# Editing a nanobody against an Evansella aspartyl protease

The target was an aspartyl protease from Evansella: MKSLRIDGGYLLTEMTVYINGQPLKLNRVLVDTCATHSKLSIQRLVENGITLSEASTMEVPYVMNASSLSVGPLKIIDFPLEVKKLQDANLDGVLGLDFLKKVGAKINLDAMTLSGSRVI

The starting nanobody, numbered sequentially along its chain, was: DVQLVESGGGLVQAGGSLRLSCAASGFTGRDLFMYWGRQAPGKGREWVSDISDDGSKAYYASSVKGRFTISRDNAKNTLYLQMNNLKPEDTALYYCVKVLITSSKIISAVWGQGTQVTVSS

Computed backbone of the complex, before any changes:
Amino acid sequence: MKSLRIDGGYLLTEMTVYINGQPLKLNRVLVDTCATHSKLSIQRLVENGITLSEASTMEVPYVMNASSLSVGPLKIIDFPLEVKKLQDANLDGVLGLDFLKKVGAKINLDAMTLSGSRVI
Amino acid sequence: DVQLVESGGGLVQAGGSLRLSCAASGFTGRDLFMYWGRQAPGKGREWVSDISDDGSKAYYASSVKGRFTISRDNAKNTLYLQMNNLKPEDTALYYCVKVLITSSKIISAVWGQGTQVTVSS
Repeated sequence: MKSLRIDGGYLLTEMTVYINGQPLKLNRVLVDTCATHSKLSIQRLVENGITLSEASTMEVPYVMNASSLSVGPLKIIDFPLEVKKLQDANLDGVLGLDFLKKVGAKINLDAMTLSGSRVI
Repeated sequence: DVQLVESGGGLVQAGGSLRLSCAASGFTGRDLFMYWGRQAPGKGREWVSDISDDGSKAYYASSVKGRFTISRDNAKNTLYLQMNNLKPEDTALYYCVKVLITSSKIISAVWGQGTQVTVSS
């Protein structure tokens, strides 16, 4: 199980993303059942020295493939993440329905935990 | 060949104000946005505020919201940070960053060296 917290009205957790062979630890990640796609903050990537490339004229939105993404015990390999400037600058990323459905997420607001039935 | 030079830092008493500037020189190109970060002694970097390329949208870290105001003057290629009601915990090296698209169509960043802000209690 992974701990959740509420801060500033957001349901937050931590995650680690491996991009270009480099781990990136993100501490303010929104768990958002209203978001279709999971996202990374451009500012956090820049702060961590990660270079972004514009891959093709067909990339809208800009998407990076994480070789792995970990949220406590929940791990996914080869996971696409939208990379954008997040409207709320206090967020490092967003876990959307694409992640939540893929791991079979269970959000327990009484225990403030995130767990899942699937690990890929 | 883009350079960012911060200025306006210094020593100020708690409750005081400072205005930071970040002047861009060289080939500036088109940016996606600019931001201010800060780094206190012995701590990691902290994002403070960002502003869109046309200056129309600004965002702030919760620790500075209501006290700091970011702005930009594109005619002067200059980014500003007005800091009011300064607190000792605002003591840090303040740096600006320009996030841009290079001629190779890579999203990249240019960093300034920073200007020191010290807030005495």

All structures and binding effects described here were computed, not measured.

## p.Ile101Leu and p.Ile106Gly

The predicted effect of p.Ile101Leu with p.Ile106Gly was an increase in binding. In the binder's CDR3 loop, Ile101 had lacked a steady contact, whereas Leu101 brushed target Glu59, Val60 and Tyr62. Ile106 had grazed target Thr51, Leu52 and Ser53, and Gly106 grazed target Leu52 and Ala55. Such faint contacts did not explain the gain. This variant replaced the starting design as the reference, the best design so far and the base for further edits.

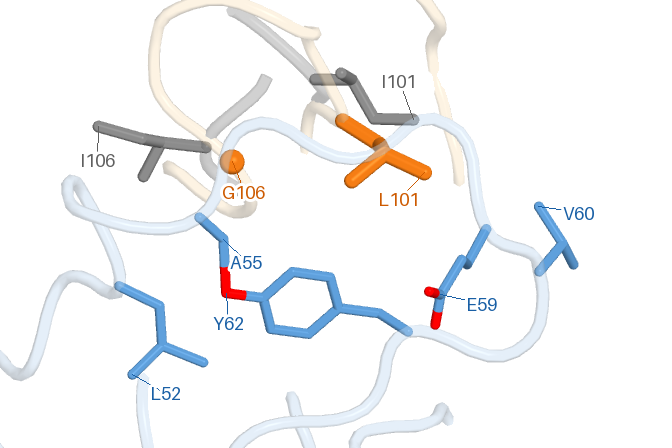
Edits p.Ile101Leu and p.Ile106Gly, with old side chains gray, new ones orange, and target Leu52, Ala55, Glu59, Val60 and Tyr62 blue. Here and below, any dashes link polar atoms that lie close in one sampled model; some don't hold up in repeat predictions, and the text doesn't count them.

## p.Tyr35Leu, p.Tyr59Arg and p.Leu101Phe

Judged against the reference, the variant with p.Tyr35Leu, p.Tyr59Arg and p.Leu101Phe had a far looser predicted hold. Binder Tyr35, in CDR1, had rested against target Gln43, Val46 and Glu47, hydrogen-bonding to the last. Binder Tyr59, in CDR2, had met target Lys85 and Gln87. No reliable pose emerged, but leucine's inability to replace the Tyr35 hydrogen bond may have contributed.

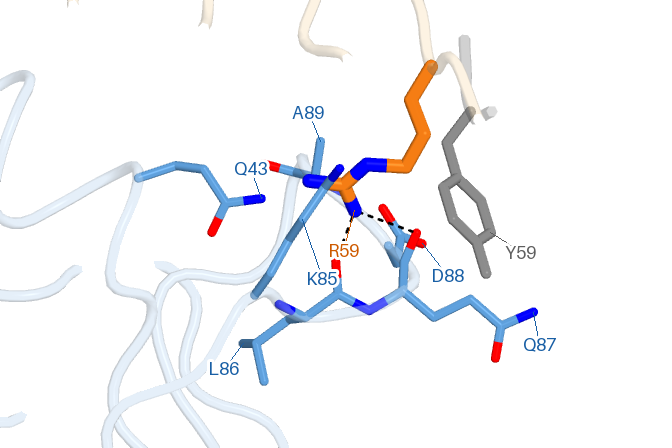
Edit p.Tyr59Arg with target Lys85, Gln87 and Ala89.

## p.Arg30Tyr, p.Leu32Arg and p.Ala109Val

The variant with p.Arg30Tyr, p.Leu32Arg and p.Ala109Val was predicted to bind less avidly than the reference. In CDR1, Arg30 had made no lasting contact and Leu32 had skimmed target Ile42, while Ala109 in CDR3 had sat against target Val46. Added charge or bulk beside these nonpolar residues may have been unfavorable, though the new contacts remained uncertain.

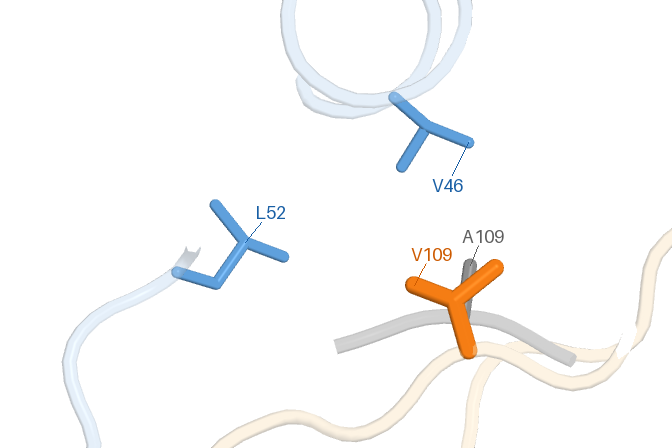
Edit p.Ala109Val with target Val46 and Leu52.

## p.Ser108Ile

The edit p.Ser108Ile was expected to strengthen the complex. Binder Ser108 had lightly touched target Thr51; in a shifted pose, Ile108 brushed the target strand at Thr57, Met58 and Glu59. Binder Ile107 left target Leu52 to pack against target Val60 and form a backbone hydrogen bond with it. Binder Arg45 gained a hydrogen bond to the target Ile50 backbone, while binder Trp111 lost its packing against target Glu47.

Isoleucine favors extended backbones, so it may have helped CDR3 pair with the strand. This variant became the reference.

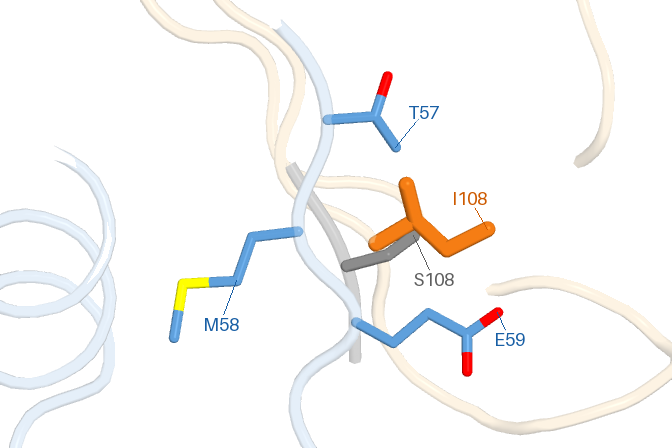
Edit p.Ser108Ile with target Thr57, Met58 and Glu59.

## p.Leu32Val and p.Phe33His

For p.Leu32Val with p.Phe33His, the computed change in binding was a large decrease. In CDR1, Leu32 had only grazed target Ile42, but Phe33 had lain against target Ile42, Gln43 and Lys85. The variant could not be placed reliably; the smaller, more polar histidine was a plausible but unproven cause.

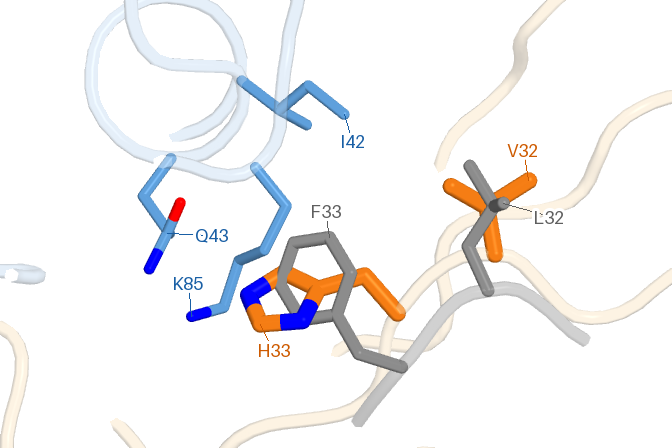
Edits p.Leu32Val and p.Phe33His with target Ile42, Gln43 and Lys85.

## p.Tyr59Arg and p.Val97Ala

With p.Tyr59Arg and p.Val97Ala, the modelled hold was far looser than the reference's. Binder Tyr59 had skimmed target Lys85, Gln87 and Ala89, and Val97 in CDR3 had skimmed target Val46 and Ile50. Without a dependable pose, repulsion between arginine and lysine and a gap left by alanine both remained conjectures.

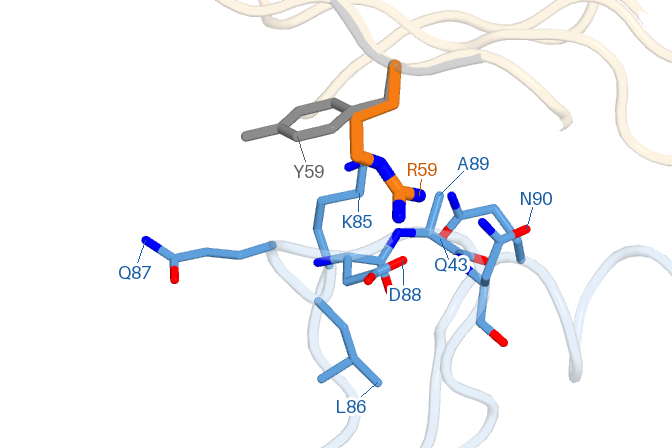
Edit p.Tyr59Arg with target Lys85, Gln87 and Ala89.

## p.Phe33Leu and p.Asp50Tyr

The variant with p.Phe33Leu and p.Asp50Tyr was predicted to bind far less avidly than the reference. Asp50, in CDR2, had formed a salt bridge with target Lys85 and a hydrogen bond with target Gln43, both also contacted by binder Phe33. The new arrangement was unresolved, but losing an acid and a neighboring ring together probably disrupted this cluster.

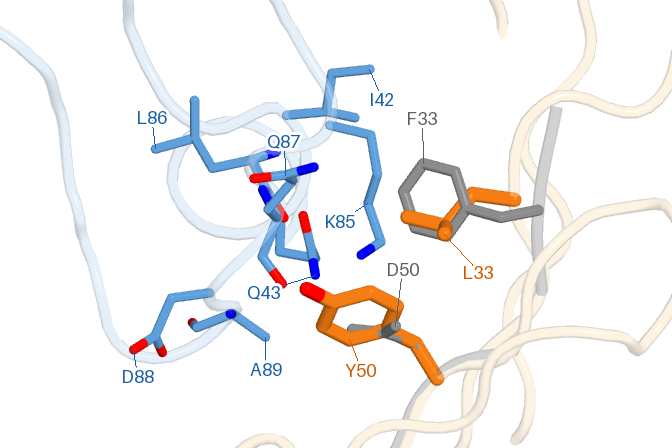
Edits p.Phe33Leu and p.Asp50Tyr with target Ile42, Gln43 and Lys85.

## p.Leu101Arg and p.Ile107Val

Together, p.Leu101Arg and p.Ile107Val were expected to weaken the complex greatly. Binder Leu101 had leaned on target Tyr62, and binder Ile107 on target Ile42, Val60 and Tyr62. No trustworthy pose resulted. A new charge and a shorter side chain may both have suited this hydrophobic patch poorly.

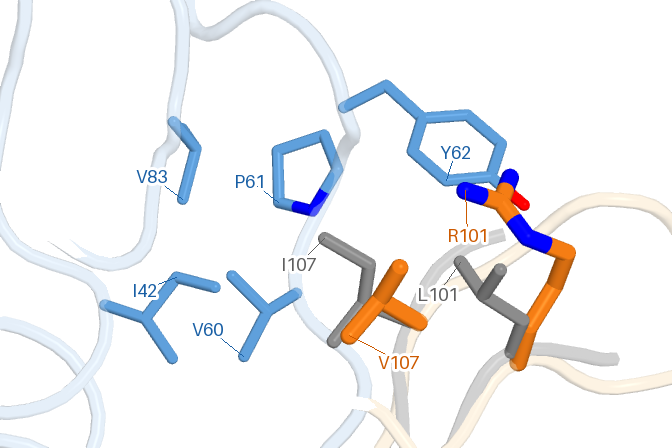
Edits p.Leu101Arg and p.Ile107Val with target Ile42, Val60 and Tyr62.

## p.Phe33Lys, p.Asp50Leu and p.Gly106Asn

The predicted result of p.Phe33Lys, p.Asp50Leu and p.Gly106Asn was a large decrease in binding. Binder Phe33 and Asp50 had both engaged target Lys85, whereas binder Gly106 had merely brushed target Val60 and Tyr62. Removing the lysine's acidic partner while adding a positive charge nearby was probably costly, although the variant's position was uncertain.

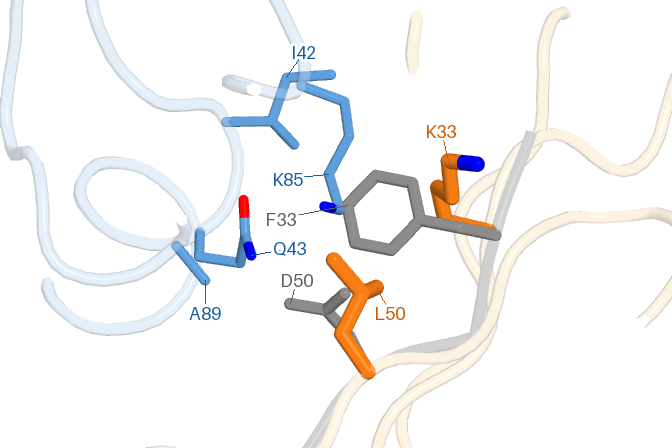
Edits p.Phe33Lys and p.Asp50Leu with target Ile42, Gln43 and Lys85.

## p.Tyr35Lys, p.Ile107Leu and p.Val110Gln

Against the reference, p.Tyr35Lys, p.Ile107Leu and p.Val110Gln gave a much looser predicted hold. The edits altered binder Tyr35 at the target helix, binder Ile107 at the target strand, and binder Val110, which had grazed target Ser56 and Thr57. With no credible pose, the loss could not be assigned to any one of them.

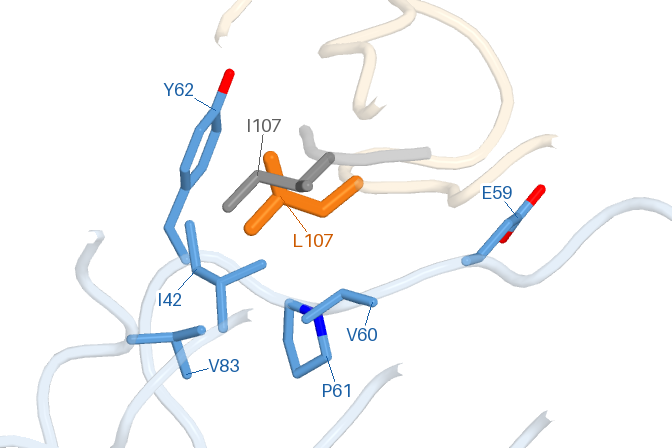
Edit p.Ile107Leu with target Ile42, Val60 and Tyr62.

## p.Lys105Arg

The p.Lys105Arg variant was predicted to bind less avidly than the reference. In CDR3, Lys105 had brushed target Glu59, whereas Arg105 skimmed target Thr51 through Glu54 and Thr57. The pose shifted: binder Ile107 gave up its packing and backbone bond with target Val60 and returned to target Leu52, and binder Arg45 lost its bond to target Ile50. Since charge was conserved, this rearrangement seemed the likelier cause.

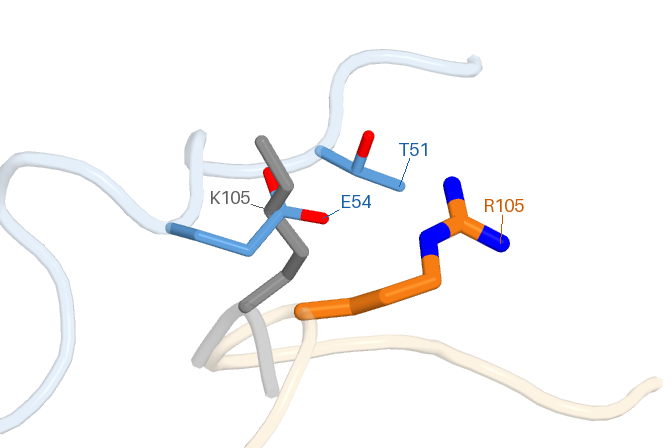
Edit p.Lys105Arg with target Thr51 and Glu54.

## p.Tyr59Phe

The edit p.Tyr59Phe was expected to weaken the complex. The ring kept light contact with target Lys85 and Gln87 but no longer reached target Ala89. Binder Trp47 and Trp111 gained packing against the target helix, yet binder Arg45, Asp50 and Trp111 lost hydrogen bonds to target Ile50, Gln43 and Ala55, respectively. The contacts did not show how removing one hydroxyl caused this.

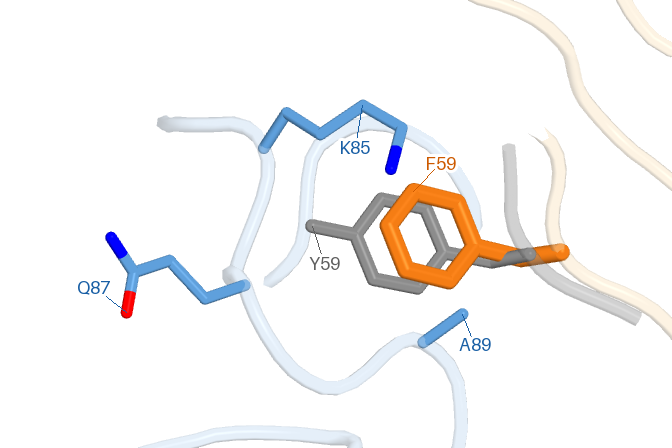
Edit p.Tyr59Phe with target Lys85, Gln87 and Ala89.

## p.Tyr35Thr, p.Tyr59Ile and p.Val99Tyr

For p.Tyr35Thr, p.Tyr59Ile and p.Val99Tyr, the computed change in binding was a decrease. In a different pose, binder Thr35 hydrogen-bonded to target Gln43 instead of Glu47, and binder Ile59 lay against target Gln87. In CDR3, Tyr99 met target Gln43 and Val46, where valine had met target Ile42. Redistributing bulk along the helix may have repositioned the binder.

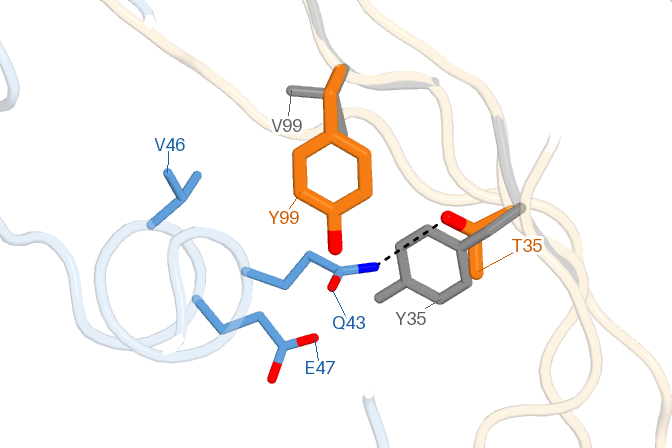
Edits p.Tyr35Thr and p.Val99Tyr with target Gln43, Val46 and Glu47.

## p.Ile107Tyr

Judged against the reference, the p.Ile107Tyr variant's predicted hold was far looser. Binder Ile107 had nestled among target Ile42, Val60 and Tyr62, and the variant yielded no convincing pose. The larger ring and its polar hydroxyl probably fitted this nonpolar site poorly.

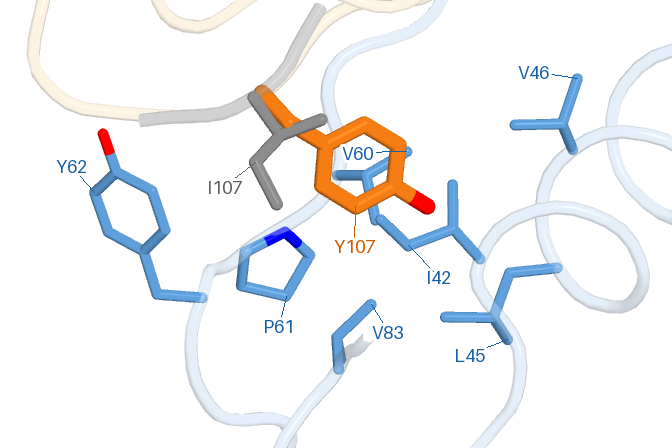
Edit p.Ile107Tyr with target Ile42, Val60 and Tyr62.

## p.Asp53Tyr, p.Ser104Arg and p.Lys105Arg

The variant with p.Asp53Tyr, p.Ser104Arg and p.Lys105Arg was predicted to bind more avidly than the reference, and replaced it. Binder positions 53, in CDR2, and 104, in CDR3, made no steady contact before or after. Position 105 exchanged a light touch on target Glu59 for one on target Tyr62. These contacts left the gain unexplained. Because p.Lys105Arg alone had been unfavorable, the accompanying edits apparently offset or altered its effect.

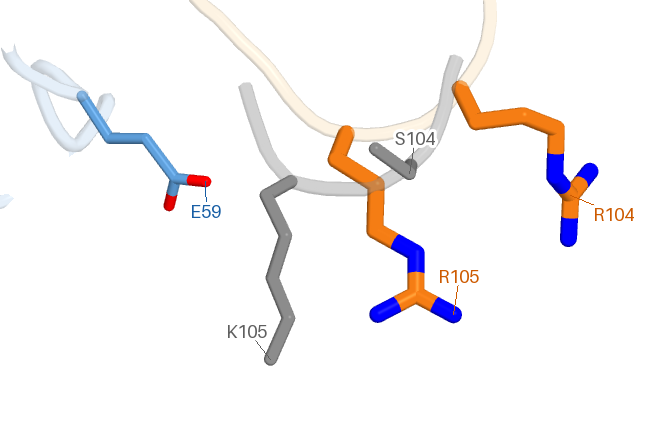
Edits p.Ser104Arg and p.Lys105Arg with target Glu59.

## p.Tyr59Gln and p.Gly106Glu

Combining p.Tyr59Gln and p.Gly106Glu was expected to weaken the complex greatly. Binder Gln59 replaced tyrosine's faint contacts with hydrogen bonds to the backbone of target Gln87 and Ala89. However, the pose shifted, binder position 106 moved from beside target Tyr62 to beside target Ser53, and binder Ile107 lost target Val60. Losing that strand pairing may have outweighed the new bonds.

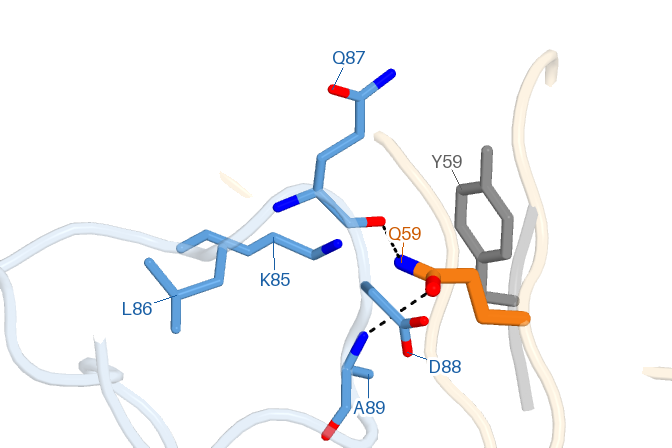
Edit p.Tyr59Gln with target Lys85, Gln87 and Ala89.

## p.Ile107Gly

The predicted effect of p.Ile107Gly was a large decrease in binding. Binder Ile107 had packed against target Val60 and Tyr62 and bonded to the former's backbone. Glycine could in principle keep that bond, yet no reliable pose was found, suggesting that the side chain helped seat the loop.

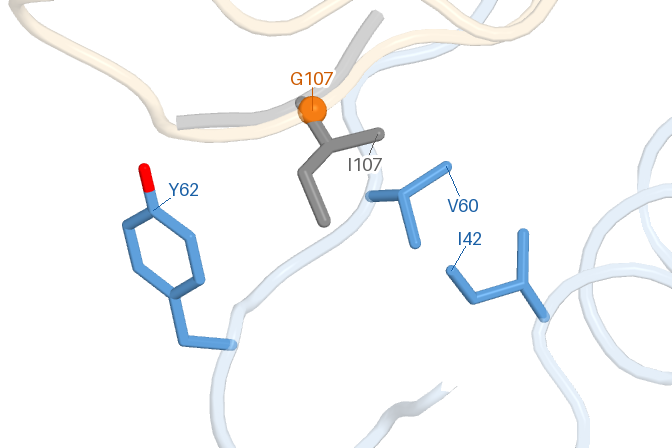
Edit p.Ile107Gly with target Ile42, Val60 and Tyr62.

## p.Phe33Asp and p.Ala109Val

With p.Phe33Asp and p.Ala109Val, the modelled hold was far looser than the reference's. Binder Asp33 gained a hydrogen bond to target Gln43 and a salt bridge to target Lys85, but lacked phenylalanine's contact with target Ile42. Binder Val109 still met target Val46 but lost alanine's backbone bonds to target Thr57 and Met58. As the pose shifted, binder Ile107 also left target Val60. The new polar contacts apparently could not compensate.

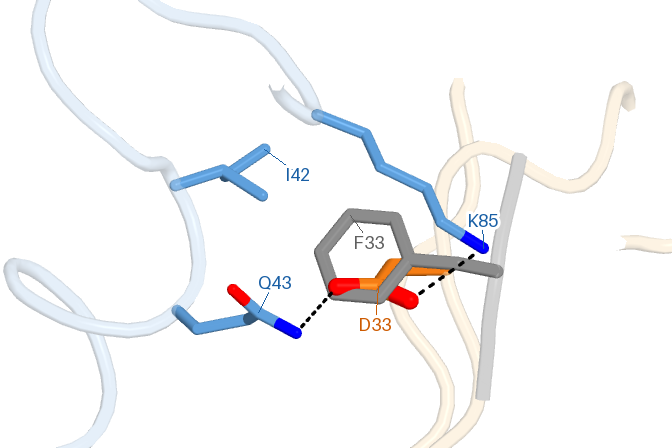
Edit p.Phe33Asp with target Ile42, Gln43 and Lys85.

## The final design

The best design carried p.Asp53Tyr, p.Ile101Leu, p.Ser104Arg, p.Lys105Arg, p.Ile106Gly and p.Ser108Ile. It was predicted to bind far better than the starting nanobody, with moderate confidence in its modelled interface.

Its sequence was: DVQLVESGGGLVQAGGSLRLSCAASGFTGRDLFMYWGRQAPGKGREWVSDISYDGSKAYYASSVKGRFTISRDNAKNTLYLQMNNLKPEDTALYYCVKVLLTSRRGIIAVWGQGTQVTVSS

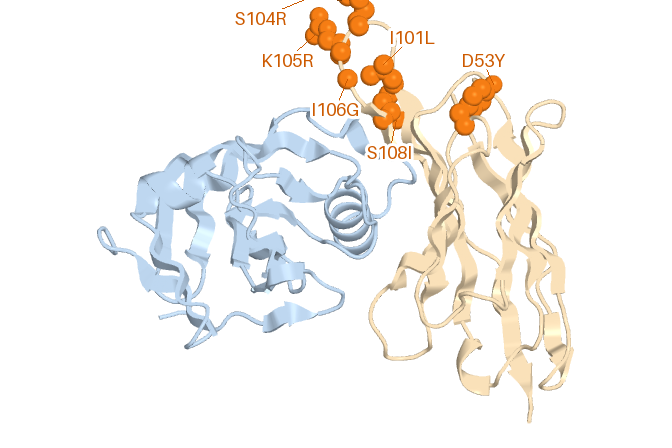
The final complex, with the target pale blue, the binder pale orange and side chains that differ from the start as orange spheres.

## What the predictions favored

The predictions favored a CDR3 paired with the target strand, through backbone bonds from binder Ile107 to target Val60 and from binder Ala109 to target Thr57 and Met58. Isoleucine at binder position 108 appeared to promote this pairing. Binder Leu101 covered target Tyr62, and framework Trp111 spanned the target's helix and strand.

At the helix, they favored an aromatic binder Phe33 and a compact Val99 against target Ile42, with binder Tyr35 and Tyr95 hydrogen-bonding to target Glu47. The acidic binder Asp50 complemented target Gln43 and Lys85. Several of these preferences rested only on combined edits or modelled contacts.

They disfavored tyrosine or glycine at binder position 107, and every variant that replaced binder Phe33, Tyr35, Asp50 or Tyr59 fared worse. Variants that pulled binder Ile107 away from target Val60 were consistently predicted to bind more weakly, even when they gained hydrogen bonds elsewhere.